# Side-chain replacements in a minibinder against SrrA

The target is the transcriptional regulatory protein SrrA from uncultured Oscillibacter sp.

Target sequence: MMELVSRVRALLRRAGQGAQRRTLSCGAVTLDHDRHEVRVSDQPVSLTLKEYDLLHFLVRNPGMVFTREKLLSDVWGYDYEGGTRTVDVHVQTLRQKLGESAKIIQTVRGVGYRAGEGRT

Starting binder sequence: SEEEIMPLLLELAEPAMDIKDEAVEIGDEGELYDGAMKIFNITMTQIQNGKTKAERQAILNKGKAKLAEVRKKVDAKKAALNQ

Computed backbone of the complex, before any changes:
Amino acid sequence: MMELVSRVRALLRRAGQGAQRRTLSCGAVTLDHDRHEVRVSDQPVSLTLKEYDLLHFLVRNPGMVFTREKLLSDVWGYDYEGGTRTVDVHVQTLRQKLGESAKIIQTVRGVGYRAGEGRT
Amino acid sequence: SEEEIMPLLLELAEPAMDIKDEAVEIGDEGELYDGAMKIFNITMTQIQNGKTKAERQAILNKGKAKLAEVRKKVDAKKAALNQ
């Protein structure tokens, strides 16, 4: 059991290393996708799995605006039975945890959400 | 604990986010929009810091009551705009 799990993990790491670096940044926020770790100004931040997935999705598509329906489908899955309010709640809990870097998650009023450095 | 809190946050979000969306539709992105979001964010933090299920439910109920007052203002403004 444990030996098989270890071998599977090693194969997955090698596949990820051969493609591209899985580190993303937006402003002071850095995501290490291989470790599922987030840092804000180099300080670690503890996110739930769905908070991480939402942040990762937005940051890997910088500047793109996504509706709540699209985010729900792509981050939670098309078979998720919750409503789009799930997205709104996770955006707010994520902003709370990002502190001053919450500005990288932008609300486009009447449309949805996007990631950006909060310039203008 | 996350599994216990998330349903409460979703219950809070329904009235709060309805008000937020309707405020955008009626062009009141100041008082009504910001008011609903402030109530949501403060109540969310209080729920997360609650020590018992009963305490979290009481906090949720108070937050929903505050949102109900904002809902009255939204409904009144919508009725005036439909004149």

All structures and effects on binding described here are computational predictions, not measurements.

## Helix contacts from target Val89 to Gln96

The first mutant, T45K in binder helix 2, is predicted to weaken binding relative to the starting design. Thr45 forms a hydrogen bond with target Gln96, whereas lysine only grazes that residue. The longer side chain probably carries its polar group past a partner that the short threonine reaches well.

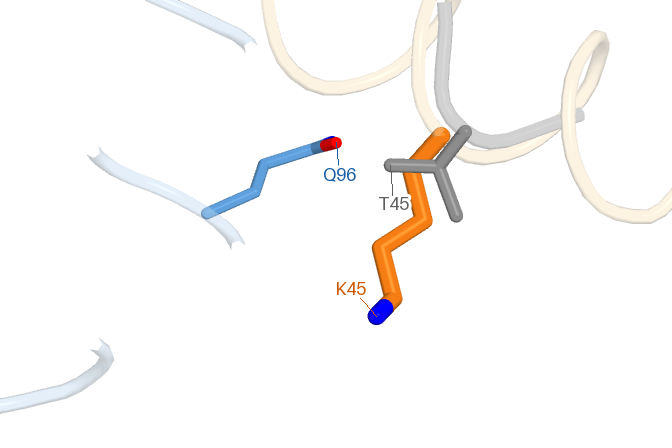
T45K beside target Gln96, with the old side chain in gray, the new one in orange and the target residue in blue. Dashes in these pictures mark polar contacts in a single prediction; the description keeps to bonds found in a majority of the models.

L9V, in helix 1, comes out far behind in the prediction. Binder Leu9 rests against target Val89, and with valine in its place the binder cannot be positioned reliably. Valine is hydrophobic too, but it is shorter and less favorable in a helix, and either property could contribute.

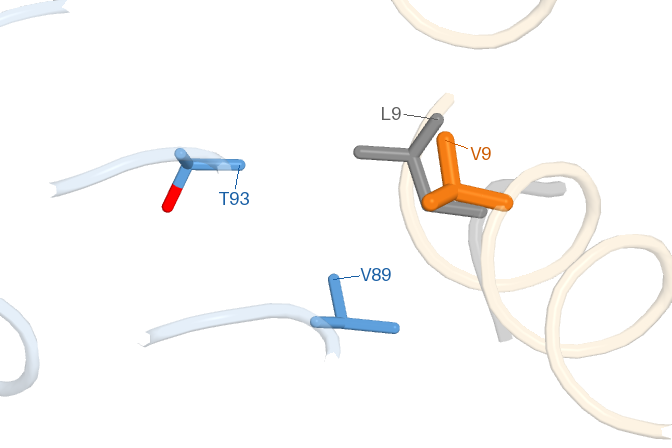
L9V with target Val89 and Thr93.

With M44R, in helix 2, the modelled interaction gets much weaker. Binder Met44 lies across target Gln92, Thr93 and Gln96, while the mutant yields no dependable arrangement of the two chains. A long, charged arginine may be hard to accommodate where a flexible, nonpolar side chain covers the target helix.

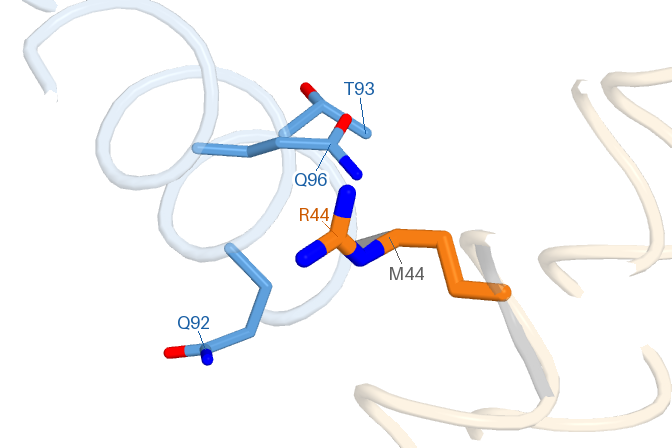
M44R overlaid on the earlier design's pose, with target Gln92, Thr93 and Gln96.

## Helix 3, behind the interface

K66M is predicted to strengthen binding. Neither lysine nor methionine at this helix 3 position makes a lasting contact with the target, so direct contacts do not explain the gain. An effect on the binder's own fold is possible. This mutant becomes the best design so far, and K66M is carried forward.

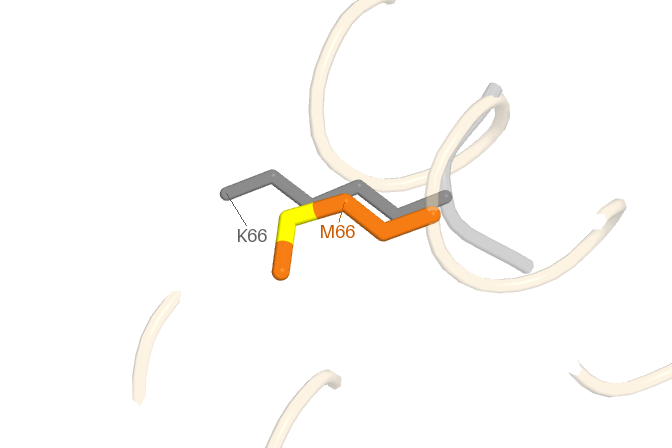
K66M, with no target residue near enough to be drawn.

## The target's arginines and the helix bearing Gln92

D18S, in helix 1, is expected to be a much weaker binder than the best design so far. Binder Asp18 forms a salt bridge with target Arg85, which the neutral serine hardly reaches. Binder Glu2 also loses its packing against target Thr48. The result suggests that position 18 needs a negative charge, for which a small hydroxyl group is no substitute.

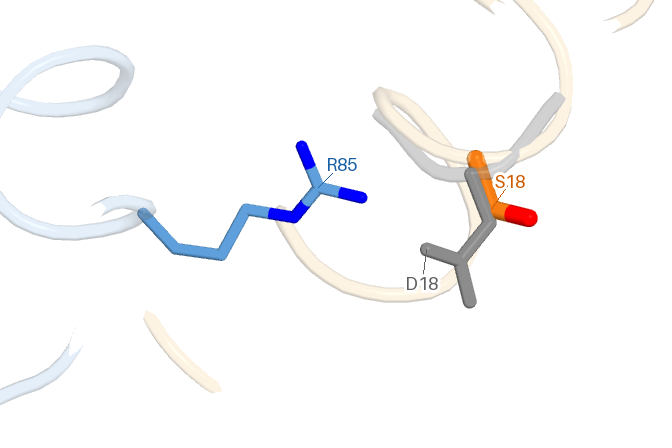
D18S next to target Arg85.

The loop replacement E29D is predicted to destabilize the complex greatly. Binder Glu29 engages target Arg109 through packing, a salt bridge and a backbone hydrogen bond, but aspartate holds no persistent contact. Elsewhere, binder Leu10 leaves target Arg85, and binder Glu2 approaches the like-charged target Glu51. Since the charge is conserved, the likely cause is shorter reach or an altered loop shape.

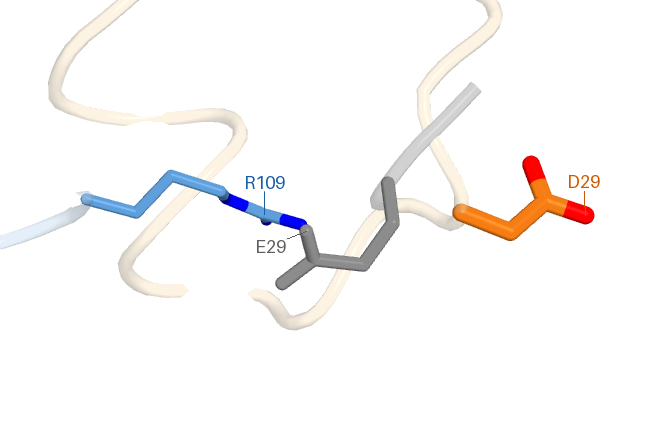
E29D next to target Arg109.

M44I, in helix 2, falls far behind in the prediction. Isoleucine keeps methionine's contact with target Gln92 but gives up Thr93 and Gln96, probably because it is shorter and branches near the backbone. Other contacts shift as well. Binder Phe40 now touches target Val89, and binder Glu2 pairs with target Lys97 while nearing Glu51. Binder Glu14 and Glu29 lose their salt bridges to target Arg85 and Arg109, respectively, and binder Val24 no longer lies against Arg109.

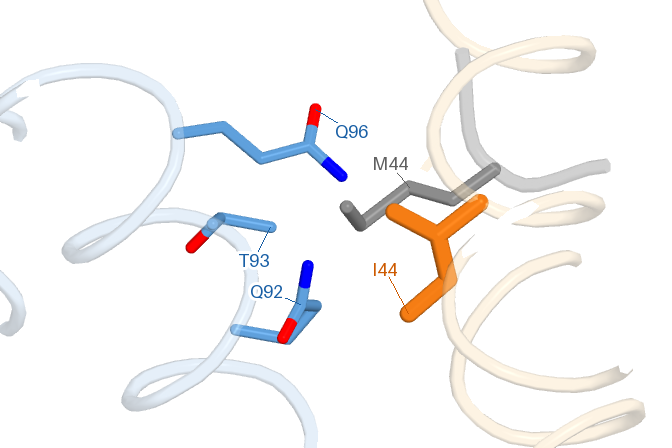
M44I with target Gln92, Thr93 and Gln96.

E14D, in helix 1, is predicted to weaken binding. Aspartate retains the salt bridge that glutamate makes with target Arg85, but binder Leu10 loses contact with target Thr86, and binder Glu29 loses its salt bridge to target Arg109. Holding the arginine with a shorter side chain may pull the binder out of register elsewhere.

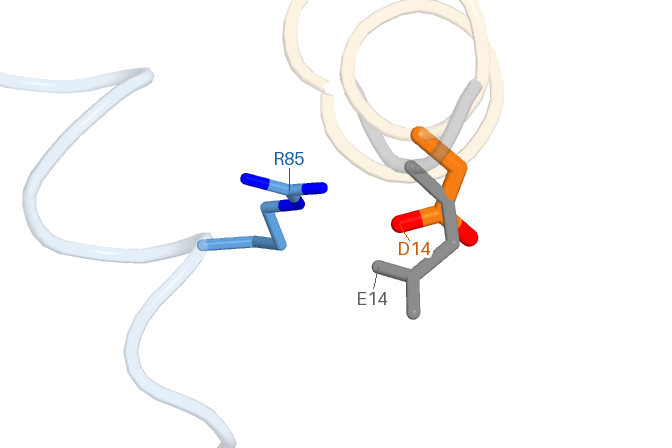
E14D beside target Arg85.

At the same position, E14S makes the modelled interaction weaker. Serine only brushes target Arg85, and the salt bridge disappears. Together, the two mutants suggest that both the length and the charge of glutamate are useful in this design.

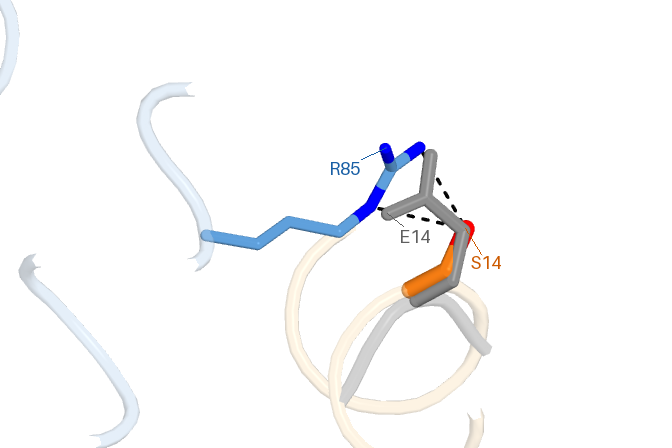
E14S beside target Arg85.

M44Y is expected to be a far weaker binder. The packing of binder Met44 on target Gln92, Thr93 and Gln96 gives way to a complex too uncertain to interpret. Charged, branched and aromatic replacements all fare badly at this helix 2 site, which points to a need for methionine's slender, adaptable shape.

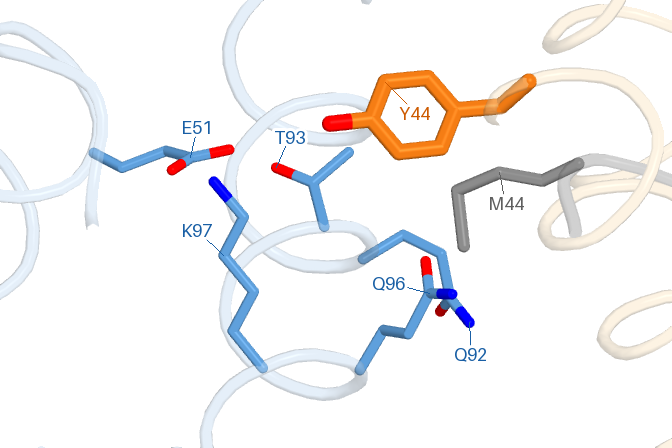
M44Y among target Glu51, Gln92, Thr93, Gln96 and Lys97.

## The polar edge at target Gln96

Q48D, in helix 2, is predicted to weaken binding sharply. Binder Gln48 hydrogen-bonds to target Gln96, whereas aspartate finds no stable partner, and the hydrogen bond between binder Asn41 and target Gln92 is lost too. Aspartate is shorter than glutamine and lacks its hydrogen-bond donor, which may explain the difference.

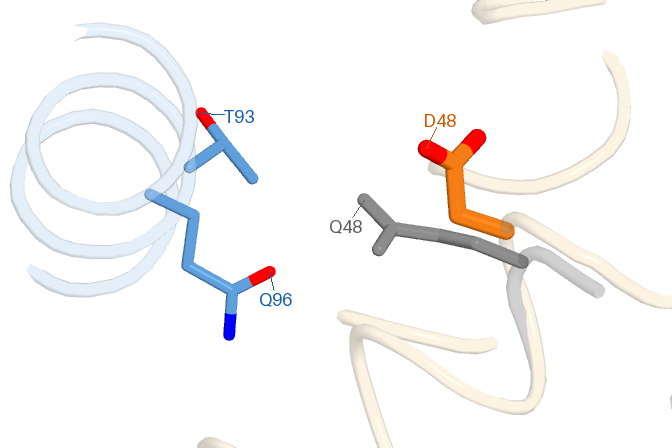
Q48D with target Thr93 and Gln96.

One helical turn away, T45D comes out far behind in the prediction. Threonine's hydrogen bond to target Gln96 has no counterpart that can be assessed, because the mutant's placement is unreliable. As both lysine and aspartate are unfavorable, a small, neutral polar group appears to suit this position better than a charge of either sign.

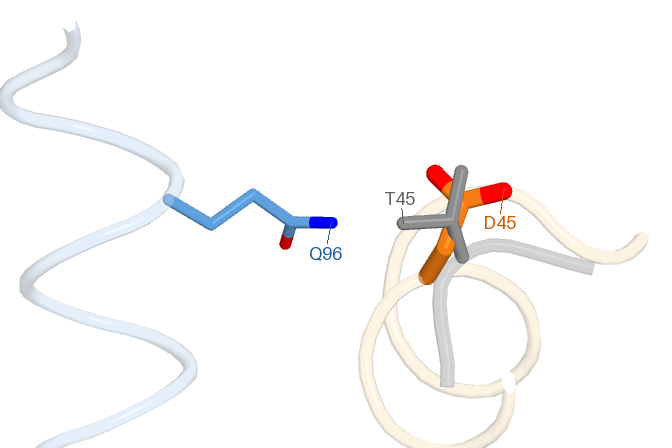
T45D overlaid on the earlier design's pose, beside target Gln96.

## Packing around target Val89 and Arg109

L10Y, in helix 1, is predicted to destabilize the complex severely. Binder Leu10 nestles against target Arg85, Thr86 and Val89, but no trustworthy binding geometry emerges with tyrosine. Its rigid ring may be too large for the space.

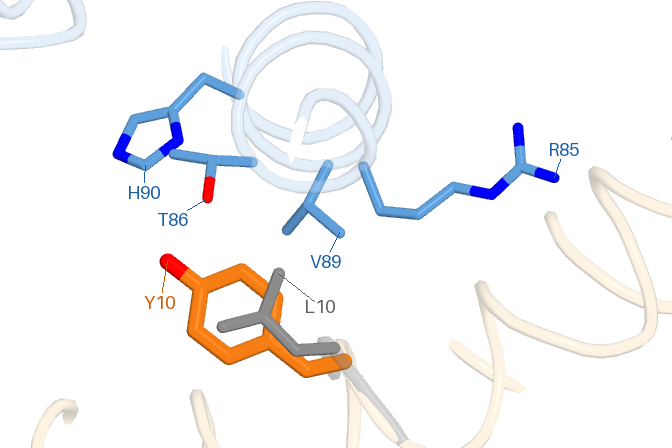
L10Y with target Arg85, Thr86, Val89 and His90.

With Y33F, in helix 2, the modelled interaction gets weaker. Binder Tyr33 lies against target Arg109, and phenylalanine does not maintain that contact. The two side chains differ only by a hydroxyl group, which presumably supplies the reach or polarity needed beside the arginine.

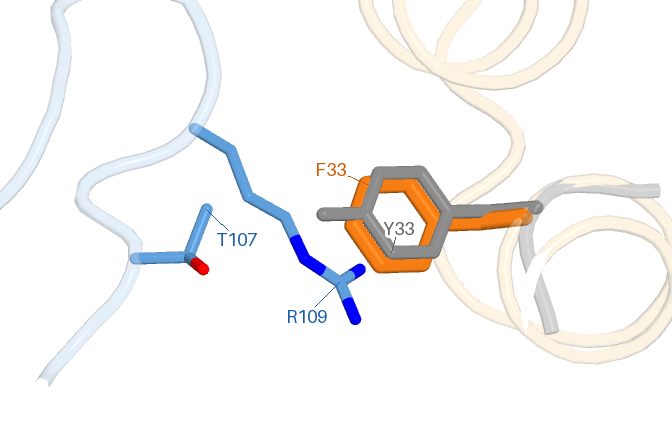
Y33F with target Thr107 and Arg109.

L10F is expected to be a much weaker binder. Phenylalanine keeps leucine's contacts with target Thr86 and Val89, but not Arg85. Along helix 1, binder Met6 separates from target Val89 and His90, and binder Asp21 loses its salt bridge to target Arg85. New packing of binder Glu14 on Arg85 and a salt bridge from binder Lys20 to target Asp88 apparently do not compensate. Read alongside L10Y, this suggests that aromatic bulk at position 10 unseats the helix.

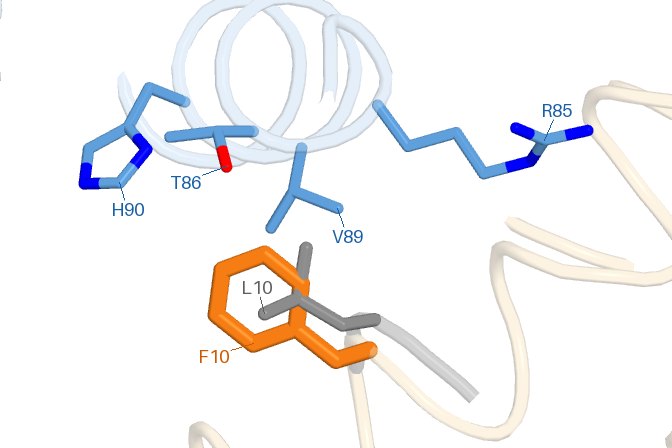
L10F with target Arg85, Thr86, Val89 and His90.

## Helix 1, from target Thr48 to Asp88

Near the binder's N terminus, E2K is predicted to weaken binding greatly. Glu2 touches target Thr48 in the best design so far, while lysine makes no sustained contact. Farther away, binder Glu29 loses its backbone hydrogen bond and salt bridge to target Arg109, and binder Met37 parts from target Gln92. A positive charge might seem attractive with target Glu51 nearby, yet no such pair forms. The local contacts do not explain the distant losses.

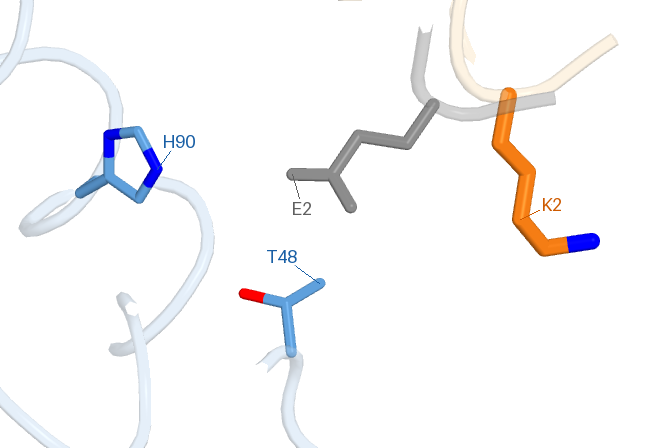
E2K with target Thr48 and His90.

M17Q, farther along helix 1, ends up far behind in the prediction. Binder Met17 sits against target Arg85 and Asp88, and the glutamine mutant has no well-defined position on the target. Although both partners are charged, the site seems to favor a nonpolar surface against their carbon atoms over a polar amide of similar length.

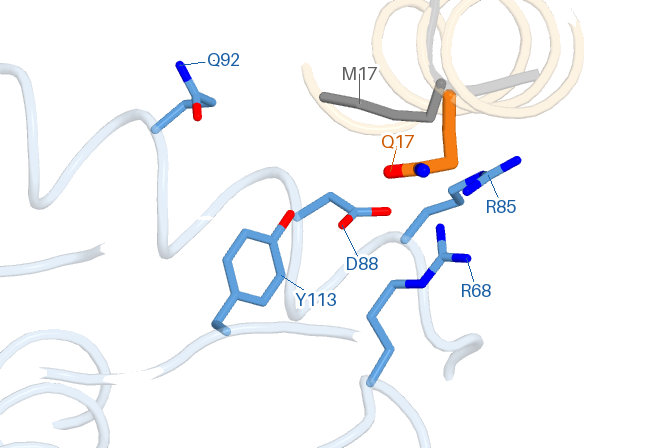
M17Q overlaid on the earlier design's pose, with target Arg68, Arg85, Asp88, Gln92 and Tyr113.

M17F is predicted to stabilize the complex. Phenylalanine preserves the packing on target Arg85 and Asp88 and extends it to Gln92, and a backbone hydrogen bond to Arg85 appears. Binder Lys20 also ceases to sit near the like-charged target Arg68. In exchange, binder Glu14 loses its salt bridge to Arg85, and binder Glu29 loses its backbone hydrogen bond to target Arg109. Broader nonpolar coverage and reduced repulsion plausibly outweigh these losses, and the replacement is kept.

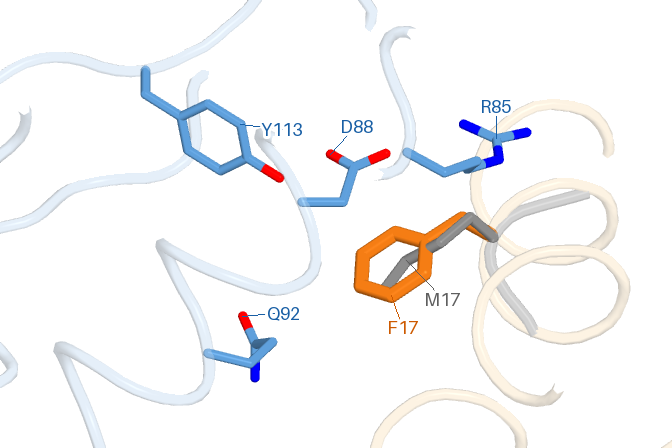
M17F with target Arg85, Asp88, Gln92 and Tyr113.

## The interface as a whole

The best design overall is M17F+K66M. It comes out far ahead of the starting design in the prediction, and its interface is modelled with confidence.

Final binder sequence: SEEEIMPLLLELAEPAFDIKDEAVEIGDEGELYDGAMKIFNITMTQIQNGKTKAERQAILNKGKAMLAEVRKKVDAKKAALNQ

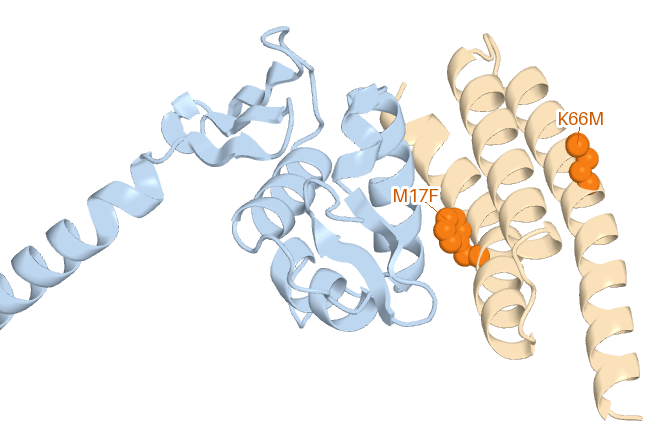
The whole final complex, with the target in pale blue, the binder in pale orange and the M17F and K66M side chains as orange spheres.

The predictions favor a binder that lays closely fitted nonpolar side chains along the target helix from Arg85 to Gln96. Binder Met6, Leu9 and Leu10 gather around target Val89, while binder Phe17, Phe40 and Met44 meet at target Gln92. Shape appears to matter at each site tested: phenylalanine is favored at position 17, leucine at 9 and 10, and methionine at 44. Methionine is also preferred to lysine at position 66, outside the interface.

Around this core, the favored design places acidic binder Asp18 and Asp21 against target Arg85, with Asp21 also reaching target Arg68. Neutral hydrogen-bonding groups serve the target's glutamines, with binder Asn41 at Gln92 and binder Thr45 and Gln48 at Gln96. Target Arg109 is held by binder Val24 and Tyr33 and by a backbone hydrogen bond with binder Asp28. Glutamate is preferred to the alternatives tried at binder positions 2, 14 and 29, although the last two make no steady contact in the final complex.

The predictions argue against shortening side chains that reach the target, even when charge or hydrophobicity is conserved. They also disfavor aromatic rings at binder positions 10 and 44, a polar amide at 17, charge reversal at 2, loss of the charge at 18 or the hydroxyl at 33, and the charged replacements tried at 44, 45 and 48.